The target was DivK, a polar-differentiation response regulator from Betaproteobacteria, and the binder was a 126-residue nanobody.

Target sequence: MGRRLLLVEDDERSRRLLVDVLGYYGFEVVSVGSGEEAIEVARRSLPDAALLDIQLPGISGFEVLAALRSMQGTDRLPILAVTASVMHEERARILEAGFDAYVPKPVNIRELTELLQRLLPESGPHDRG

Starting nanobody: QVQLVESGGGLVQAGGSLRLSCAASGRTSGLRTMGWFRQAQGKEREFVATILLRFGRTYYTNSVKGRFTISRDDATNTVYLQMNSLKPEDTAIYYCAATRFITGPGEVDPKEVDYWGQGTQVTVSS

Predicted starting complex, target first:
Amino acid sequence: MGRRLLLVEDDERSRRLLVDVLGYYGFEVVSVGSGEEAIEVARRSLPDAALLDIQLPGISGFEVLAALRSMQGTDRLPILAVTASVMHEERARILEAGFDAYVPKPVNIRELTELLQRLLPESGPHDRG
Amino acid sequence: QVQLVESGGGLVQAGGSLRLSCAASGRTSGLRTMGWFRQAQGKEREFVATILLRFGRTYYTNSVKGRFTISRDDATNTVYLQMNSLKPEDTAIYYCAATRFITGPGEVDPKEVDYWGQGTQVTVSS
Repeated sequence: MGRRLLLVEDDERSRRLLVDVLGYYGFEVVSVGSGEEAIEVARRSLPDAALLDIQLPGISGFEVLAALRSMQGTDRLPILAVTASVMHEERARILEAGFDAYVPKPVNIRELTELLQRLLPESGPHDRG
Repeated sequence: QVQLVESGGGLVQAGGSLRLSCAASGRTSGLRTMGWFRQAQGKEREFVATILLRFGRTYYTNSVKGRFTISRDDATNTVYLQMNSLKPEDTAIYYCAATRFITGPGEVDPKEVDYWGQGTQVTVSS
């Protein structure tokens, strides 16, 4: 079941909403309010994908990305940037940092779930659990 | 930037096969998708196929599903379009396309394409 998501969002209401809605669509969501917590969660158990708010108090989504990519086994881990900004400068930073996709706020859940299914590897017969 | 160079086009009889290649050069580390569009004489450029470079997932327009296969060489910045069971309706200039982000449900909007190749002609005779 390769559908575990790490959600990093400092706003509690937004985090709660996304967990509930993504859960409804069949994702197992592990959510945290800070980048530091995100790194610790990923060290214990890698998610199948990560959704990182770019603008976090403390370490930023860019720093979380770098930390996740430094971990073993993350070369093909889909990492998505979630941001309210559509300015060309922020998009250029997101591109150069190595995020796989850009998800604008407010998040469209249908589009997000379709995007996640495209990024996640397909399960084979050996992955039935 | 990024330069995209297509090759492999030509003349083929209906039912035949061709394999197109697209080599990417320049600052390719920022690319997220590569794929193919085509433009028949007198028509708009239309999406054919795309591949997500990091993940290897592929998407096709309905008219080519089951006949065309897009793939990539992990060691190079080259993608291929294997075109089997070709029909006269497949006659077009085929353009390689690359994007810097993965967006939307799978088809790539031409307005979101960051780099285009020069095109290679495919002609399918009956």

Residues are numbered sequentially along each chain, not by an antibody scheme. The site on DivK ran from a helix carrying R91 and L95, across loops holding R76, P78 and D100, to a helix carrying L115, R118 and L119. It mixed exposed hydrophobic side chains with charges and accessible backbone.

All structures and binding changes here came from computational prediction, not from lab measurement. Each variant was made from the best design so far, the incumbent, and compared with it. Mutations always refer to the nanobody.

## Variant 1: R32N/P105Y

Carrying R32N/P105Y, the binder formed a weaker predicted interaction than the incumbent, the starting design. In CDR1, R32 had hydrogen-bonded to the backbone of the target's L95 and F99, while the backbone of P105 in CDR3 bonded to the target's R118. Asparagine has less reach than arginine, and tyrosine lacks proline's rigidity. Either could have mattered, but the variant had no reliable pose to inspect.

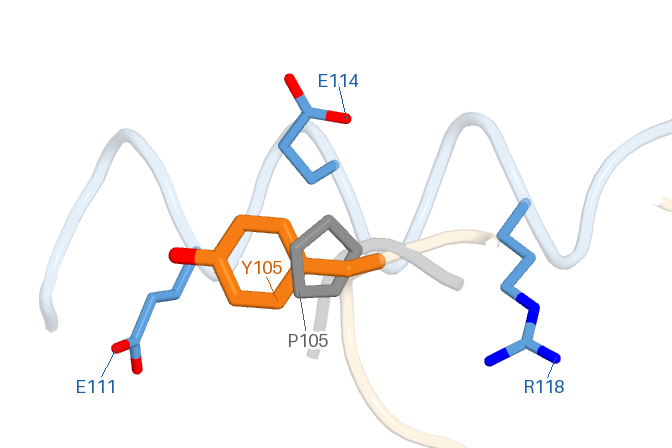
P105Y near the target's E111, E114 and R118, with the old side chain gray, the new one orange and target residues blue. These views use one predicted model apiece and draw its polar contacts as dashes; a bond that most other predictions lack is treated as absent in the text.

## Variant 2: R54G

The R54G variant lost predicted affinity and could not be placed with confidence. In CDR2, R54 had made a salt bridge with the target's D100 and a hydrogen bond to the backbone of D75. Glycine can offer neither, and that apparently outweighed any relief from removing a positive charge near the target's R69.

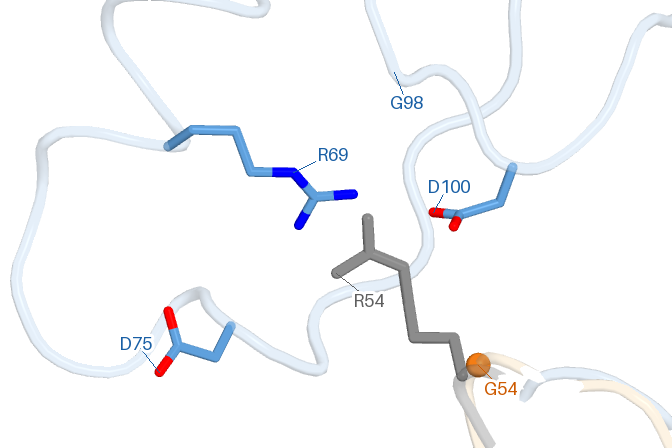
R54G, laid onto the incumbent's pose, with the target's R69, D75, G98 and D100.

## Variant 3: I102W/P105W

The I102W/P105W substitutions reduced predicted affinity for the target. The binder's I102 had packed against the target's L119, close to where P105 met R118. Two tryptophans may have been too bulky for this stretch of CDR3, though the resulting pose was too uncertain to show it.

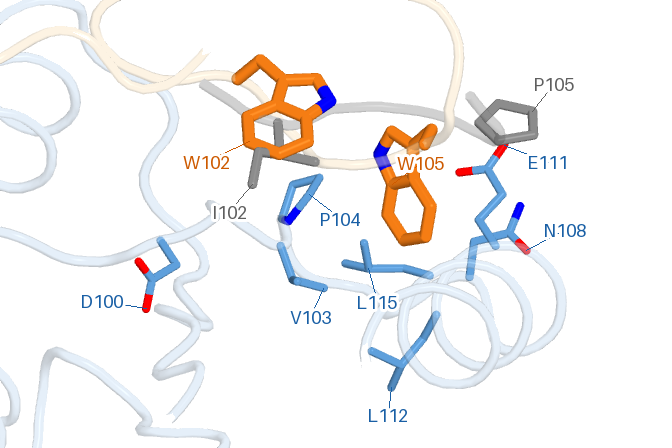
I102W/P105W with target residues including D100, E111, L112 and L115.

## Variant 4: R32V/F101L

With R32V/F101L, the modelled interaction was weaker than the incumbent's. Valine cannot make the side-chain hydrogen bonds of the binder's R32, and leucine offers less surface than F101, the CDR3 ring that had rested on the target's L95. No dependable pose emerged, and the two effects could not be separated.

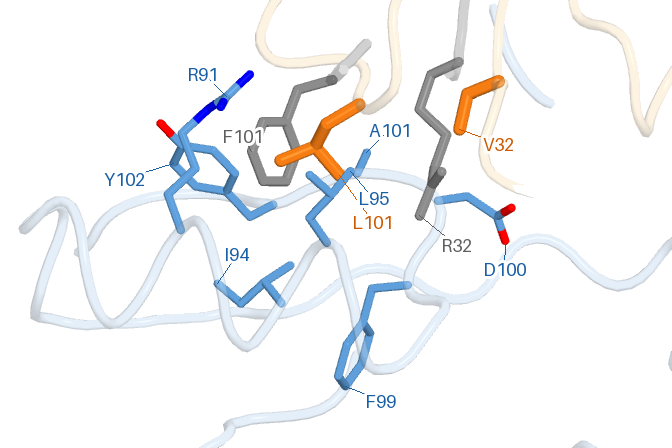
R32V/F101L with target residues including I94, L95, F99 and Y102.

## Variant 5: L52Q/F55V

The L52Q/F55V variant was predicted to lose affinity, and its placement was uncertain. In CDR2, L52 had lain against the target's R118, and F55 had spanned R76, P78, D100 and L119. Glutamine made one position polar while valine shrank the other, so both may have given up hydrophobic packing.

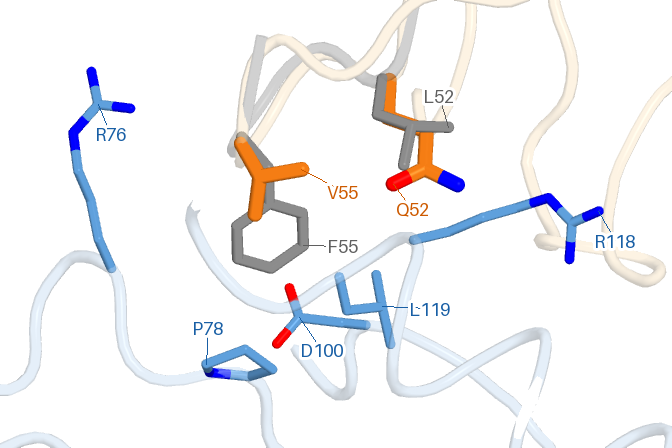
L52Q/F55V, laid onto the incumbent's pose, with the target's R76, P78, D100, R118 and L119.

## Variant 6: R32Y/G104T

R32Y/G104T lowered the computed affinity. Tyrosine can donate a hydrogen bond, but its rigid ring is a poor copy of the flexible arginine that had reached the target's backbone. In CDR3, G104 had only grazed the target's R118, and a branched threonine may have constrained the loop. Without a trustworthy pose, both explanations remained guesses.

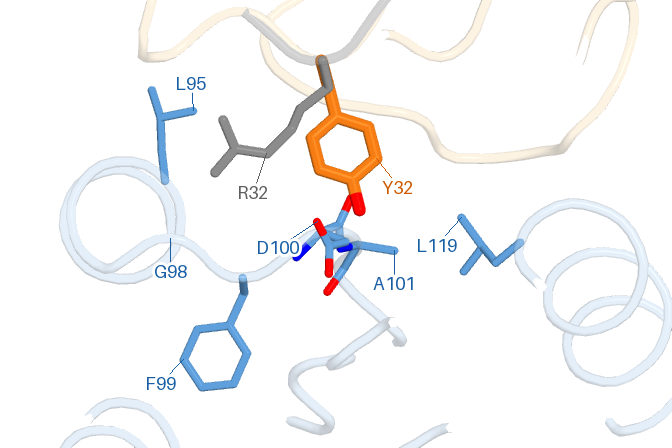
R32Y, laid onto the incumbent's pose, with target residues including L95, G98, F99 and D100.

## Variant 7: R54L/F101W

Carrying R54L/F101W, the binder was expected to hold the target more weakly than the incumbent did. Leucine removed the charge that had paired with the target's D100, and tryptophan enlarged the ring beside the target's L95. The pose was unresolved. Losing R54 had already been costly alone, so this said little about tryptophan.

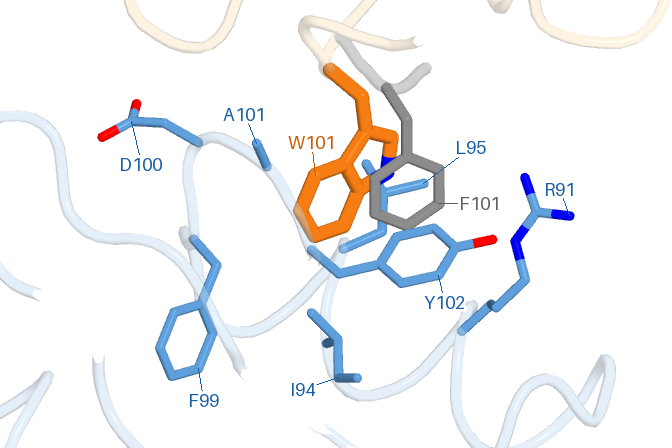
F101W with target residues including R91, I94, L95 and Y102.

## Variant 8: G106E

The G106E variant gained predicted affinity and became the incumbent. In CDR3, glycine had scarcely reached the target's R118, whereas glutamate packed against it. The opposite charges may have helped, though no salt bridge appeared.

The rest of the loop also engaged more closely. The binder's F101 added packing on the target's A101, and I102 gained packing on L115 and a backbone-to-backbone hydrogen bond with D100. This suggested that the mutation had helped seat CDR3 as a whole.

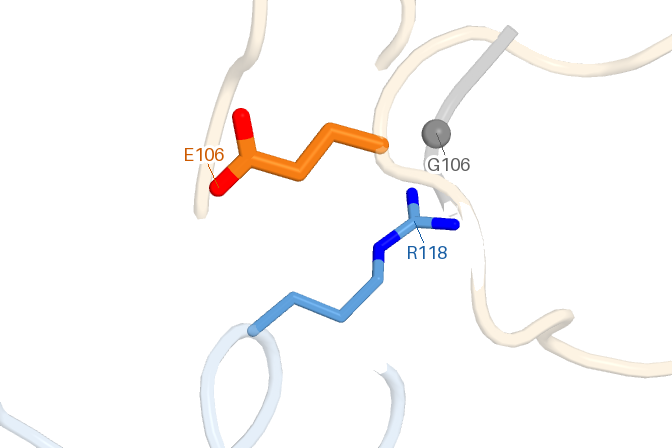
G106E beside the target's R118.

## Variant 9: L52V/G104A

The L52V/G104A substitutions reduced modelled affinity and left the pose in doubt. Valine shortened the side chain that had packed on the target's R118. The binder's G104 now sat just within reach of the target's E111, E114, L115 and R118, where even an added methyl group might have crowded the helix.

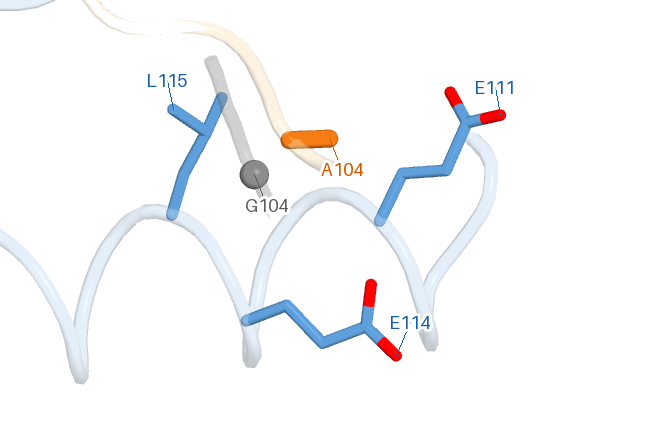
G104A with the target's E111, E114 and L115.

## Variant 10: F55D

With F55D, the predicted interaction was far weaker than the incumbent's, and no convincing pose was found. The binder's phenylalanine had covered the target's P78 and L119 and lain against R76 and D100. Losing that broad nonpolar ring was the likely cause, perhaps compounded by placing a negative charge beside D100.

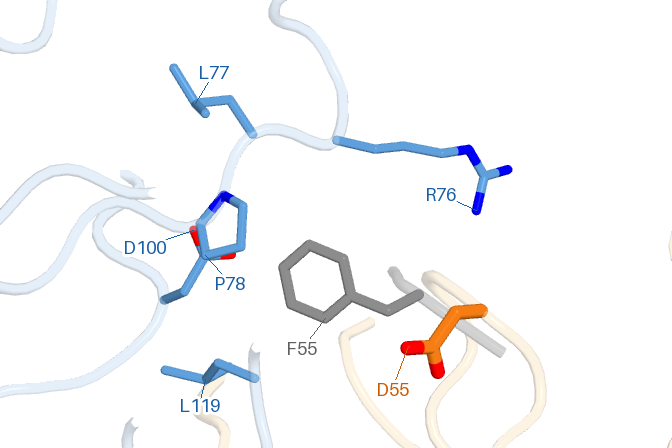
F55D with the target's R76, L77, P78, D100 and L119.

## Variant 11: G104S

The G104S variant lost computed affinity and had no well-defined pose. The binder's glycine had only brushed the target helix around L115, so lost contacts hardly explained the result. Together with the threonine and alanine variants, this single mutation suggested that the loop needed glycine's small size or backbone freedom.

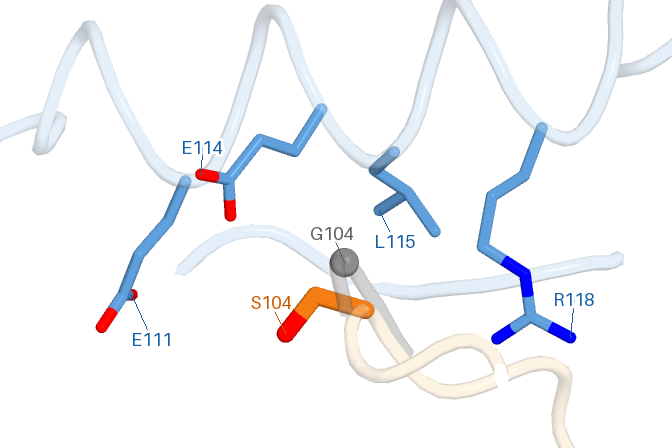
G104S with the target's E111, E114, L115 and R118.

## Variant 12: R100Q/T103L

R100Q/T103L greatly enhanced predicted affinity, and both CDR3 mutations were carried forward. The binder's R100 had packed on the target's L95 but sat close to another positive charge, the target's R91. Glutamine kept the packing without the like-charge pairing. L103 retained the backbone hydrogen bond that threonine had made to the target's R118, while I102 lost its packing on L115. Relief of repulsion was a plausible explanation, but neither mutation was tried alone.

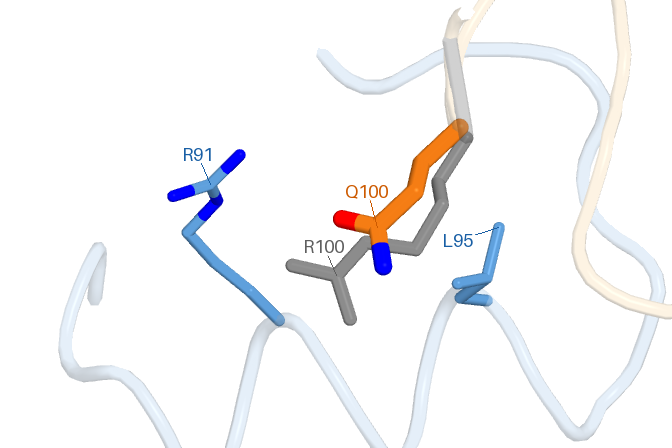
R100Q with the target's R91 and L95.

## Variant 13: R54H/L103Y

Carrying R54H/L103Y, the binder formed a weaker modelled interaction than the incumbent. Histidine, shorter and mostly uncharged, made only glancing contact with the target's R76 and D100, giving up R54's salt bridge and hydrogen bonds. Y103 kept the backbone bond to the target's R118 and added packing on Y102.

The binder's R32 took over the salt bridge to D100 and bonded to the backbone of G98, but let go of L95's backbone. The binder's R27 also lost a salt bridge with E96, and F55 its packing on D100. The new contacts apparently did not make up for these losses.

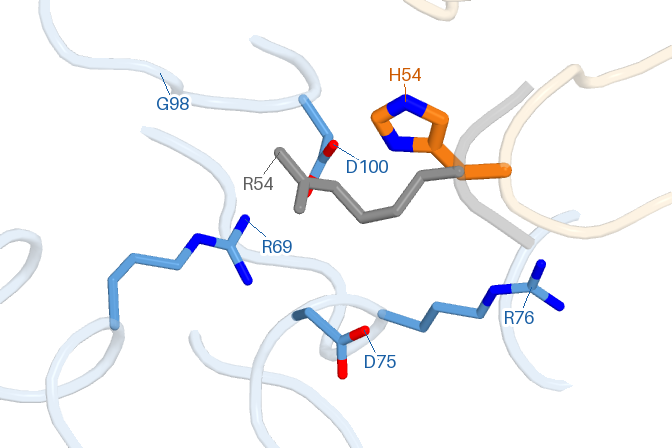
R54H with the target's R69, D75, R76, G98 and D100.

## Variant 14: R32V/R54E

The R32V/R54E variant suffered a large loss of predicted affinity and could not be reliably positioned. It removed both binder arginines that had hydrogen-bonded to the target's backbone around L95, F99 and D75. Glutamate might have suited the target's nearby R69, but it also put a negative charge where R54 had paired with D100.

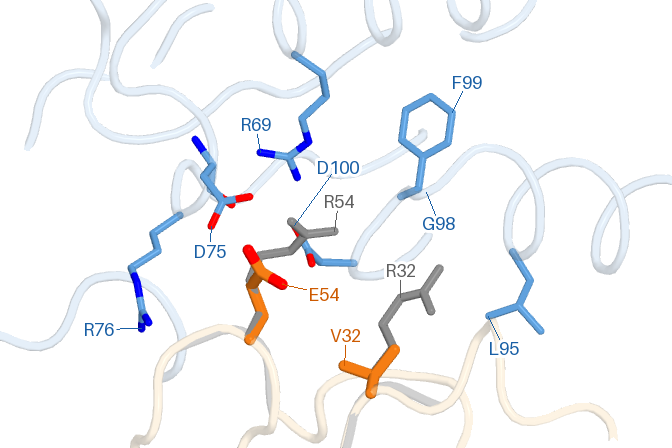
R32V/R54E, laid onto the incumbent's pose, with target residues including R69, D75, L95 and D100.

## Variant 15: R32L/F55R

The R32L/F55R substitutions sharply reduced expected affinity. Leucine could not supply R32's hydrogen bonds, and arginine replaced the ring over the target's P78 and L119 with a charge next to R76. Both looked like chemical mismatches, though no credible pose was available to confirm that.

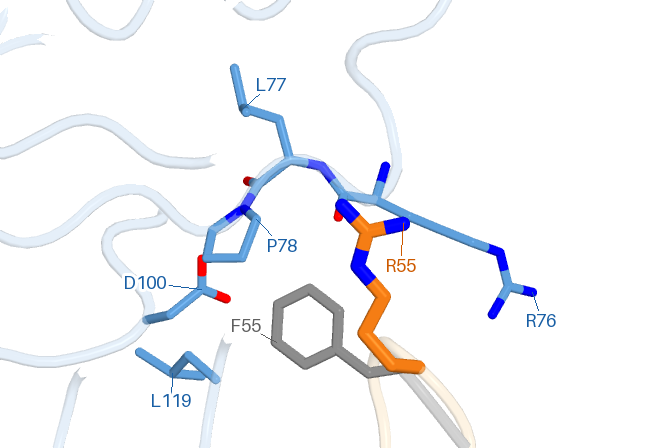
F55R, laid onto the incumbent's pose, with the target's R76, L77, P78, D100 and L119.

## Variant 16: F55L/I102L

With F55L/I102L, the computed interaction was far weaker than the incumbent's, and the pose was uncertain. Both original side chains had packed on the target's L119, and both replacements were still hydrophobic. Shape therefore seemed to matter: leucine lacks phenylalanine's flat face and branches farther from the backbone than isoleucine. Either change could have been responsible.

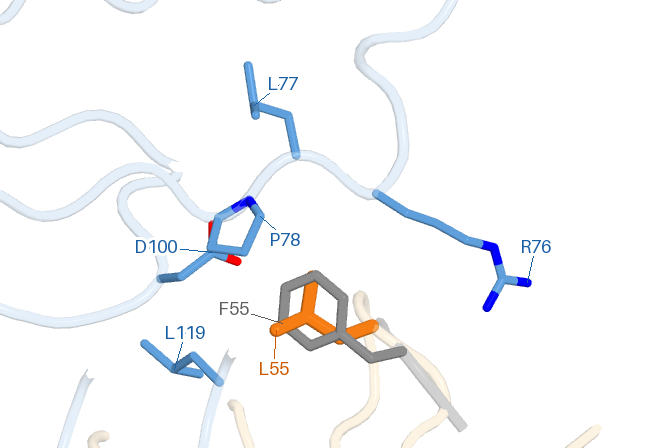
F55L with the target's R76, L77, P78, D100 and L119.

## Variant 17: G30I/I102V

The G30I/I102V variant gained predicted affinity and replaced the incumbent. In CDR1, G30 had made only faint contact with the target's L95, and isoleucine now packed against it. V102, branched near the backbone like isoleucine, kept both the packing on the target's L119 and the backbone bond with D100. The added hydrophobic contact was the more visible change, but the pair was only tested together.

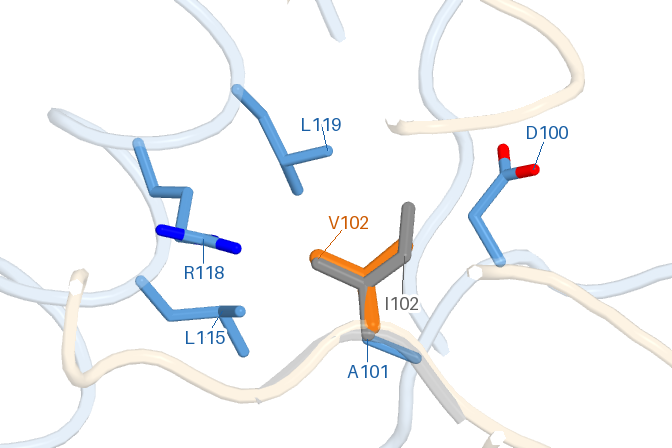
I102V with the target's D100, A101, L115, R118 and L119.

## Variant 18: F101K/L103V

F101K/L103V reduced predicted affinity for the target. The binder's F101 had nestled among the target's R91, I94, L95, A101 and Y102. Lysine, probably ill-suited to a largely nonpolar patch bordered by arginine, found no stable contact. V103 lost the backbone hydrogen bond to the target's R118, and the binder's L52 and Y59 also came away from that residue. New CDR1 contacts, from I30 to the target's E96 and from R32 to L95 and D100, seemingly did not compensate.

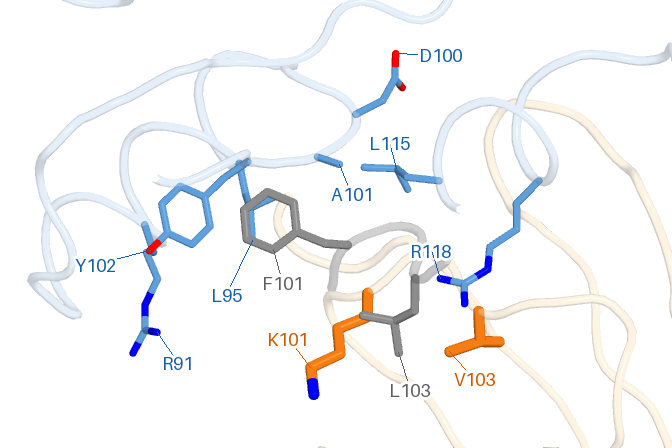
F101K/L103V with target residues including R91, L95, Y102 and R118.

## What this target wants

The best design was variant 17, carrying G30I/R100Q/I102V/T103L/G106E. Its interface was confidently modelled, and its predicted binding was far better than the starting nanobody's.

Final sequence: QVQLVESGGGLVQAGGSLRLSCAASGRTSILRTMGWFRQAQGKEREFVATILLRFGRTYYTNSVKGRFTISRDDATNTVYLQMNSLKPEDTAIYYCAATQFVLGPEEVDPKEVDYWGQGTQVTVSS

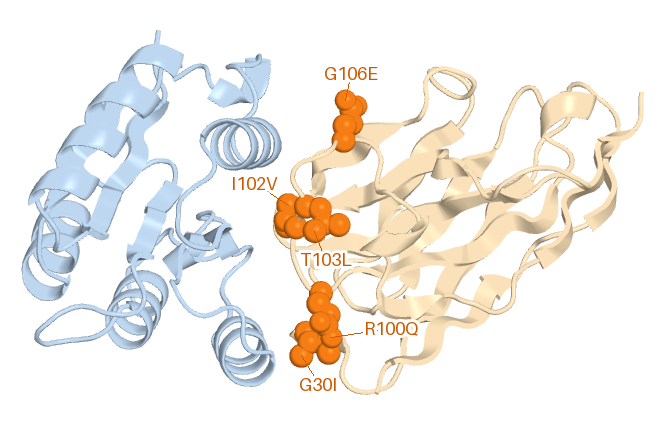
The final complex, with the target pale blue, the binder pale orange and side chains that differ from the start as orange spheres.

The predictions favored a CDR2 with arginine at 54, paired with the target's D100, and phenylalanine at 55, covering P78 and L119. Mutating either alone was costly. Arginine at binder position 32, bonded to the target's backbone, also looked worth keeping, although it was only ever changed alongside another residue.

Around the target's L95, they favored hydrophobic packing from I30 and F101, with a neutral glutamine at 100, which hydrogen-bonded to the target's R91 in the final model. Near the target's L119, they favored a compact, branched valine or isoleucine at 102. The target's R118 was best met by packing from L52 and Y59 and backbone hydrogen bonds from L103 and P105, with glutamate preferred over glycine at 106.

The changes to avoid, as far as the predictions showed, were removing the arginine at 54, replacing the ring at 55 and adding a side chain to G104. Evidence from paired mutations also argued against positive charge at 100 or 101 and bulky aromatics at 102 or 105.